Client: The target is bacterial dihydrofolate reductase: MELILAAAVAANGALGKNNQLLWHLPNDFKHFKQLTMGQTLLMGRKTFESLPGLLPGRVHWVISRQTNYKAPEGVRVFADLNEVLATNYDAPLYVIGGGEIYRQTIDLADTLEITQVDATPEADVFFPKIDTNVWHLDWEEKHPADEKHQHSYTFKRYLKIKNNKAR

The starting design is a 78-residue minibinder: MSVEEEIEYYKKAKEEAIEKGIDLEKLREVIDKIMELIEGLEEELKIEEDKEKVEEILEKVMDLADEIVMEFLYANPQ

Backbone model:
Amino acid sequence: MELILAAAVAANGALGKNNQLLWHLPNDFKHFKQLTMGQTLLMGRKTFESLPGLLPGRVHWVISRQTNYKAPEGVRVFADLNEVLATNYDAPLYVIGGGEIYRQTIDLADTLEITQVDATPEADVFFPKIDTNVWHLDWEEKHPADEKHQHSYTFKRYLKIKNNKAR
Amino acid sequence: MSVEEEIEYYKKAKEEAIEKGIDLEKLREVIDKIMELIEGLEEELKIEEDKEKVEEILEKVMDLADEIVMEFLYANPQ
């Protein structure tokens, strides 16, 4: 499997504050759709339960430690990350949250697809530090604030440096 | 109501639910109706000779579904 983390992250590492929108980024929604359409999404139970519905055209994989967790038809449930890694899945797998799942997966990931938001909001949930000794910035696309975007933002792709274990 | 008028109606309903605090029951109702519309458009594609217009409309409806779900993903990244 190719493990890819996708997240919108503020300059201070913020991902979110419970039940509050930190920003509204319509072009990031389109970017996310372009990245993930037809692909499999991996998320924690709390992230899944916060969604008002499934994302069309995407497969939903959910990690829940709850015994006999019931999920809608077509949603696959795993007890932990090790069960996900034990699958013989030979395609991209997009990690979309939450903060605990990002922490568990970042060291295993092949790619980070980060939307860097130029804001420093107060937050309860943070993305793991992106260590530039481990992660190489491969591509970026900068966007200014505009009528629909209160903050400027940059799409960034990070690839793992192949000699990261030499340290 | 035309499909494009329905799309605009659901888009405004989403914006209202977000502005006044997240109303999961209302957003659930909107998502359910959007999924019915998607199903209907997919059935129309099976019999329509001019698929391009139906496909364009379907893409707009799927974009609206994405927008609704993404708002909550970004609001609650636990």

Where do they meet?

Consultant: The binder's third helix lies against target helix residues Asp28, Phe29, Phe32 and Lys33, and loop residues including Leu51, Pro52 and Arg58. Its tail reaches target Gly98 and Gly99. All structures and outcomes here are computed rather than measured, with each effect judged by how a predicted interface scores.

Client: What does Pro77Ile do? This tail proline touches target Leu15 and Gly16, and its backbone hydrogen-bonds to that of Gly99.

Consultant: It is predicted to be tolerated, with no gain, so the start remains the working design. Isoleucine keeps only the Leu15 contact, which suggests that the proline's other interactions are dispensable.

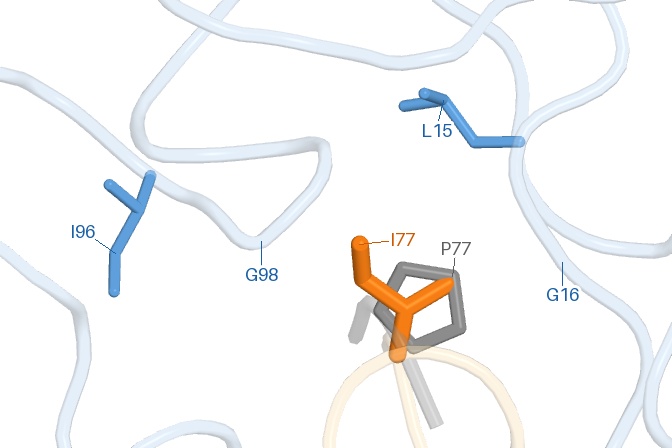
Pro77Ile, with the old side chain gray, the new one orange, and target Leu15, Gly16, Ile96 and Gly98 blue. These views use one predicted model apiece and draw its polar contacts as dashes; only those that persist from model to model count as bonds in the text.

Client: And Gln78Glu? The glutamine rests on target Lys46 and shares a backbone hydrogen bond with Gly98.

Consultant: The score is essentially unchanged, and Gln78 stays. Glutamate trades both contacts for one with target Val125, perhaps because the chain's end can rearrange at little cost.

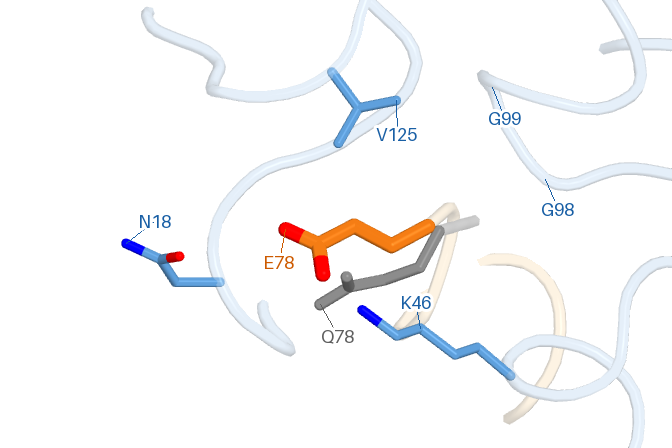
Gln78Glu beside target Lys46, Gly98 and Val125.

Client: In the binder's third helix, Tyr74 touches target Ala8, Trp23 and Phe29 and hydrogen-bonds to Asp28. What about Tyr74Arg?

Consultant: The modelled interface improves, and this variant becomes the working design. Arginine forms a salt bridge with target Asp28, lies against Ala7, Phe29 and Phe32, and hydrogen-bonds through its backbone to Trp23. It probably suits this pocket by offering a hydrocarbon stem to the aromatic walls and a positive tip to the acid. The binder's second helix also gains contacts with target Glu49 and Pro52.

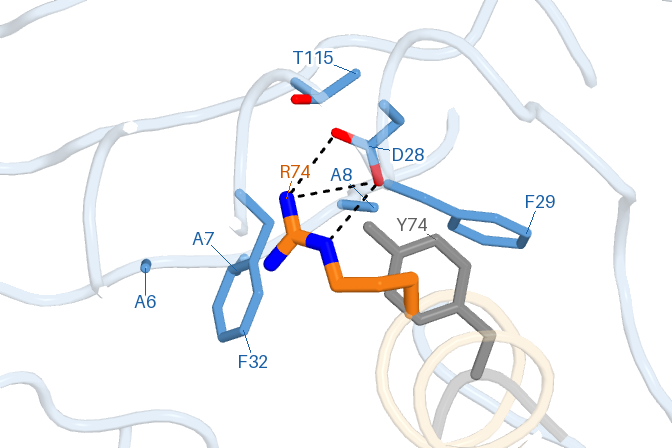
Tyr74Arg among target Ala7, Ala8, Asp28, Phe29 and Phe32.

Client: How does Glu71Ser fare? This third-helix glutamate hydrogen-bonds to target His24 and leans on both His24 and Phe29.

Consultant: It comes out level with the working design and is not kept. Serine only grazes target Leu21 and Phe29, and the binder shifts. New contacts, such as binder Ile18 with target His24, may offset those lost.

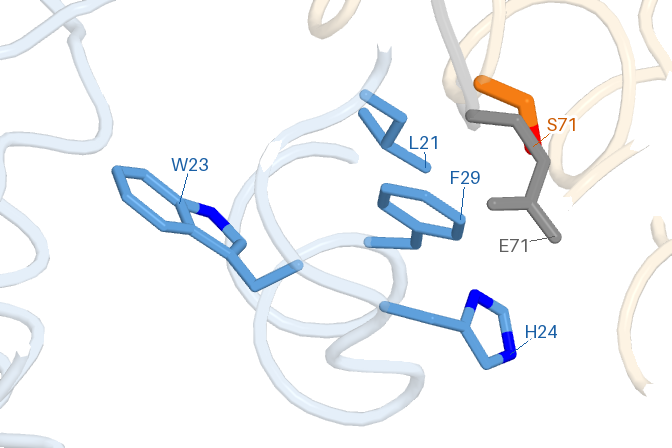
Glu71Ser near target Leu21, His24 and Phe29.

Client: What happens with Ala75Tyr? At the end of that helix, the alanine touches target Leu21 and Trp23, with a backbone hydrogen bond to Leu22.

Consultant: This is predicted to destabilize the complex, so Ala75 stays. Tyrosine keeps the backbone bond, reaches target Ala8, Trp23 and Phe29, and hydrogen-bonds to Asp28 and the Leu25 backbone. Meanwhile, binder Arg74 loses its contacts with target Trp23 and Phe29. The two large side chains probably compete for one pocket.

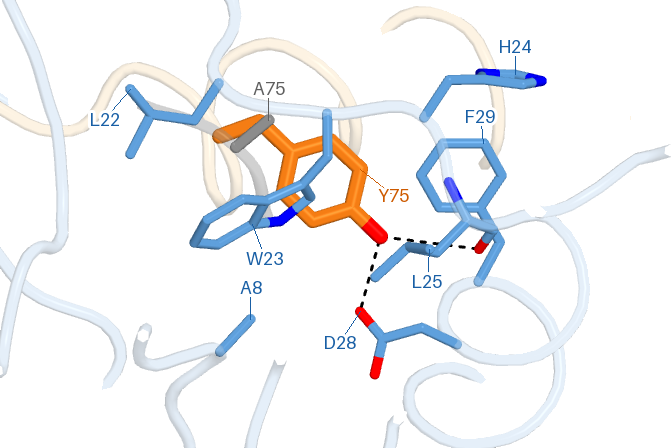
Ala75Tyr with target Ala8, Trp23, Asp28 and Phe29.

Client: Binder Phe72, also in the third helix, sits against target Leu21 and Pro52. What does Phe72Ala do?

Consultant: It is superior by the score and joins Arg74 in the working design. Alanine retains the Pro52 contact, while binder Ile22 gains backbone hydrogen bonds to target Asn19, and binder Leu27 meets target Pro52. Removing the bulky ring may let other parts of the binder settle against these loops.

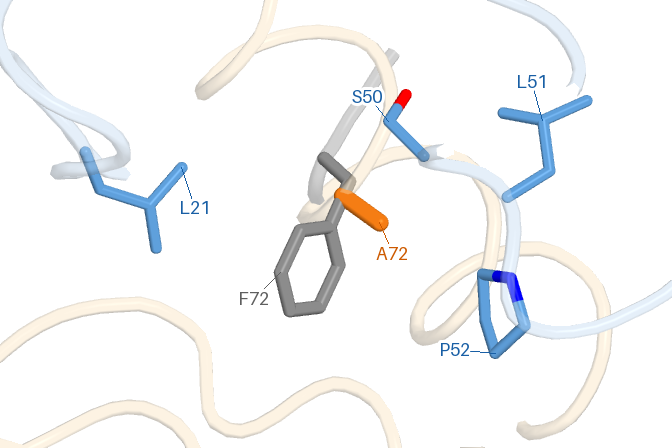
Phe72Ala beside target Leu21, Ser50, Leu51 and Pro52.

Client: And Asp66Arg? This third-helix aspartate touches target Lys33 and forms a salt bridge with Arg58.

Consultant: The substitution is predicted to be severely damaging and is dropped. The binder can no longer be placed reliably, so its new contacts are unknown. A likely cause is that arginine breaks the salt bridge and brings positive charge close to two positive target residues.

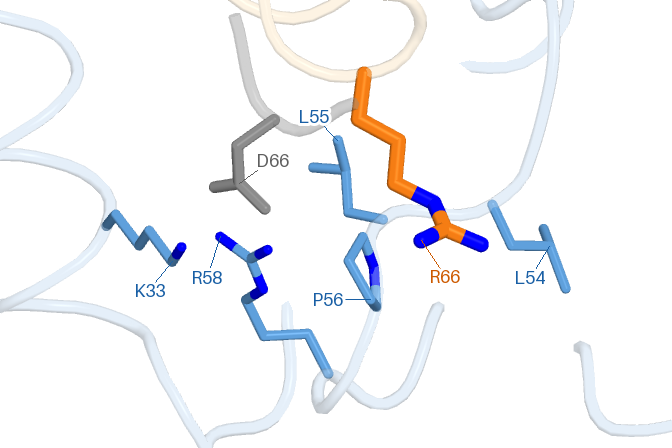
Asp66Arg with target Lys33, Pro56 and Arg58.

Client: What about Asn76Ile in the tail? The asparagine hydrogen-bonds to target Asn19 and lies against both it and Ser50.

Consultant: The modelled interface deteriorates, so Asn76 remains. Isoleucine touches only Ser50, and binder Pro77 loses its hold on target Leu15 and Gly99. A branched, nonpolar side chain that cannot hydrogen-bond seems poorly suited to this polar spot.

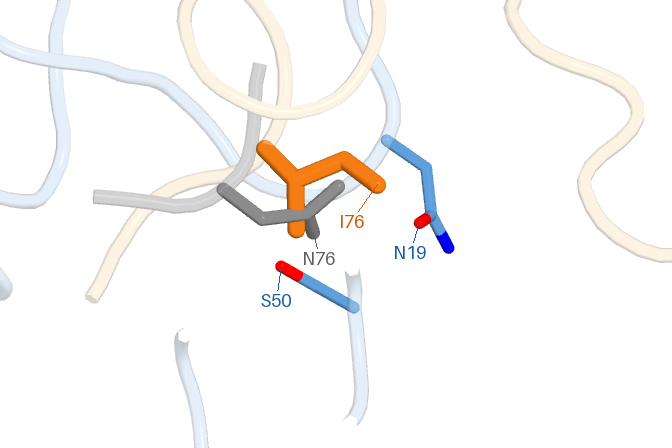
Asn76Ile next to target Asn19 and Ser50.

Client: In the binder's second helix, Leu27 rests on target Pro52. How does Leu27Val compare?

Consultant: It is far inferior by the score, and leucine is retained. Valine still touches Pro52, but binder Ile22 loses its hydrogen bonds to target Asn19, while binder Met35 and Ile38 meet target Pro56. Valine is shorter and less favorable in helices, so it may change how this helix sits, although the contacts do not fully explain so large an effect.

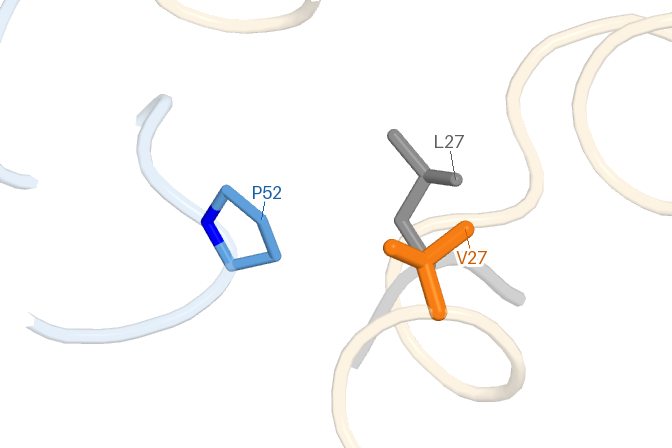
Leu27Val beside target Pro52.

Client: What does Glu71Leu do? In the working design, the glutamate touches target Leu21 and Phe29 and hydrogen-bonds to His24.

Consultant: Leucine is predicted to stabilize the complex, and it is carried forward with Ala72 and Arg74. It gives up the hydrogen bond but keeps Leu21 and Phe29, and binder Ile18 now touches target His24. Since serine brings no gain here, the benefit probably comes from filling a hydrophobic space, beyond simply removing a charge.

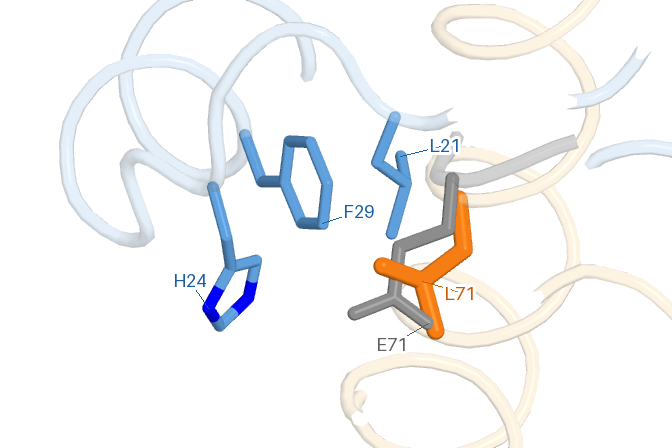
Glu71Leu among target Leu21, His24 and Phe29.

Client: And Asp66Glu, where the aspartate contacts target Lys33 and pairs with Arg58?

Consultant: The modelled interface holds steady, and Asp66 stays. Glutamate preserves both interactions. Taken with the arginine variant, this suggests that charge matters more here than exact side-chain length.

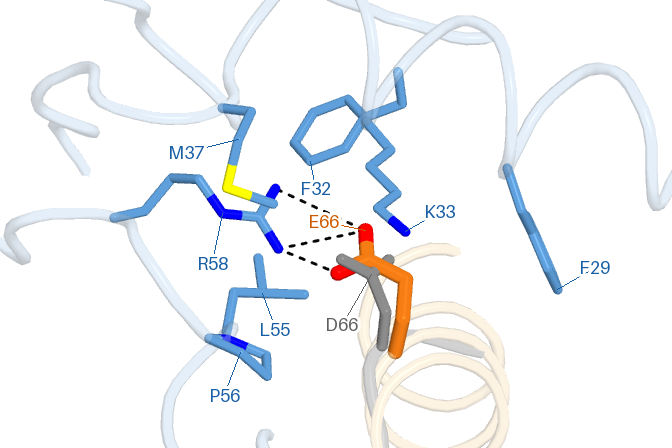
Asp66Glu near target Lys33, Leu55 and Arg58.

Client: Glu16, in the binder's first helix, has no consistent contact with the target. What about Glu16Arg?

Consultant: It is predicted to destabilize the complex greatly and is set aside. Arginine reaches target Pro52, while binder Leu24 loses target Ser50 and Pro52, and binder Ile18 leaves target His24. The charge reversal may rearrange the binder's helices or alter how they dock, so even a position without direct contacts can matter.

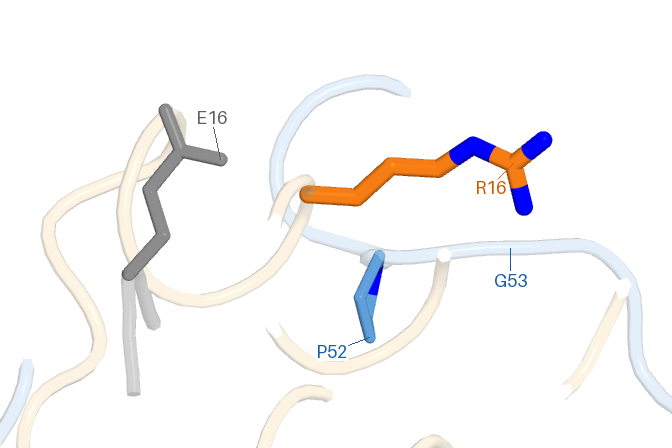
Glu16Arg near target Pro52 and Gly53, with the old binder laid onto the new pose.

Client: How does Leu73Lys fare? This third-helix leucine nestles against target Phe32, Leu51 and Ile96.

Consultant: Lysine is predicted to be tolerated but offers no advantage, so Leu73 remains. It touches target Thr47, Leu51 and Ile96 and hydrogen-bonds to the Ile96 backbone. Its long stem probably stands in for leucine while its charged tip finds a polar partner.

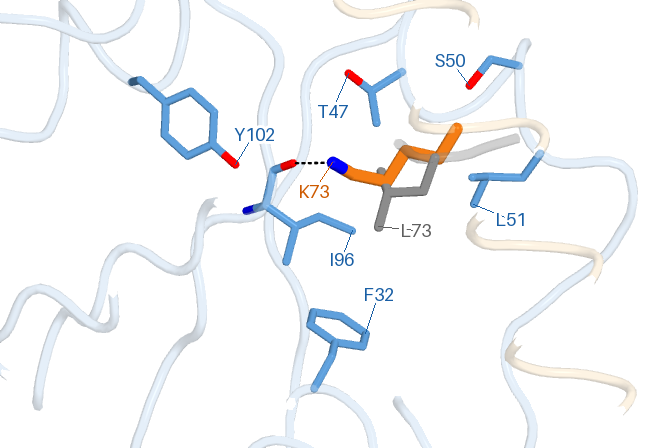
Leu73Lys among target Phe32, Thr47, Leu51 and Ile96.

Client: What happens with Asn76Asp? The asparagine now hydrogen-bonds to both the side chain and backbone of target Asn19, and touches Ser50.

Consultant: There is little difference by the score, and the working design is unchanged. Aspartate hydrogen-bonds to target Thr47 instead, and binder Pro77 again loses target Leu15 and Gly99. The isoleucine variant has similar losses without a replacement bond, so having some polar partner may matter more than reaching Asn19 itself.

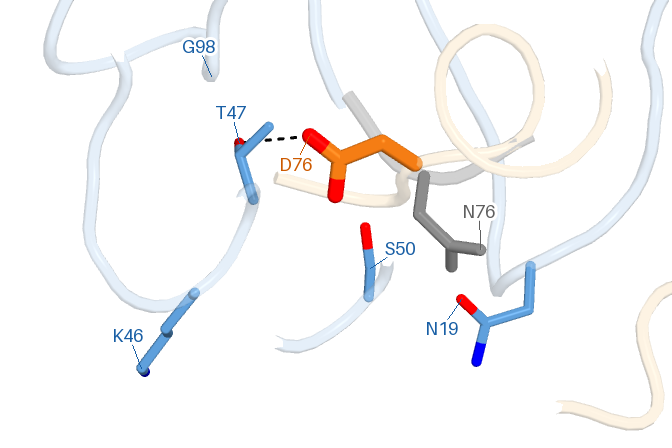
Asn76Asp with target Asn19, Thr47 and Ser50.

Client: And Ile31Met? This second-helix isoleucine touches target Pro52.

Consultant: The predicted effect is neutral, and Ile31 stays. Methionine makes the same contact, suggesting that either hydrophobic shape can cover this part of the proline ring.

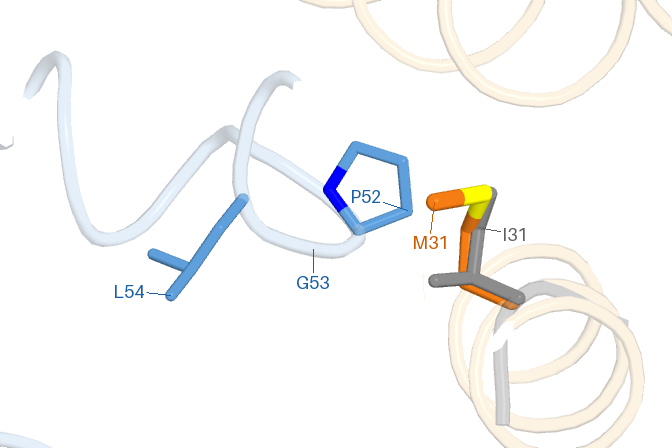
Ile31Met beside target Pro52, Gly53 and Leu54.

Client: Which design is best overall?

Consultant: The one combining Glu71Leu, Phe72Ala and Tyr74Arg is far superior to the start by the score, and its interface is predicted with confidence. Its sequence is: MSVEEEIEYYKKAKEEAIEKGIDLEKLREVIDKIMELIEGLEEELKIEEDKEKVEEILEKVMDLADEIVMLALRANPQ

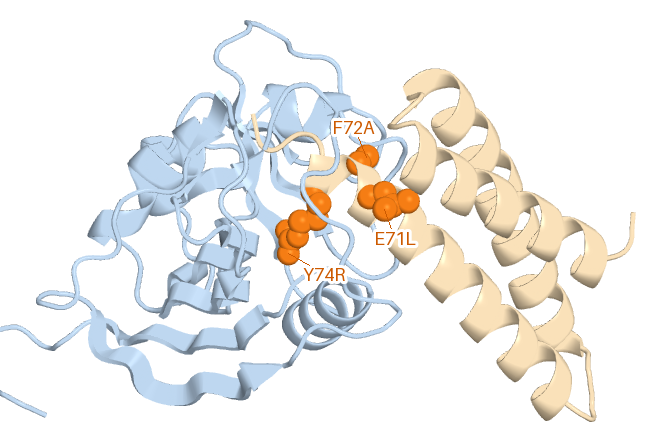
The final complex, with the target pale blue, the binder pale orange, and the Glu71Leu, Phe72Ala and Tyr74Arg side chains as orange spheres.

Client: What does this target want from a binder?

Consultant: The predictions favor a third helix with complementary charges: an acid at binder position 66 for target Arg58, and arginine at 74 for target Asp28. Between them, they favor leucine at 71 against target Leu21 and Phe29, a small side chain at 72, and leucine or lysine at 73. Binder Val69 and Met70 add hydrophobic contacts, though no variant tests them. The second helix covers target Pro52, with leucine preferred over valine at binder position 27 and either isoleucine or methionine accepted at 31. In the tail, a hydrogen-bonding side chain is favored at 76, while 77 and 78 appear more forgiving.

In the binder, the predictions argue against arginine at 66 or 16, a nonpolar residue at 76, and bulky rings at 72 or 75. They also favor judging each side chain by its effect on the whole interface, since one residue can gain contacts at its neighbors' expense.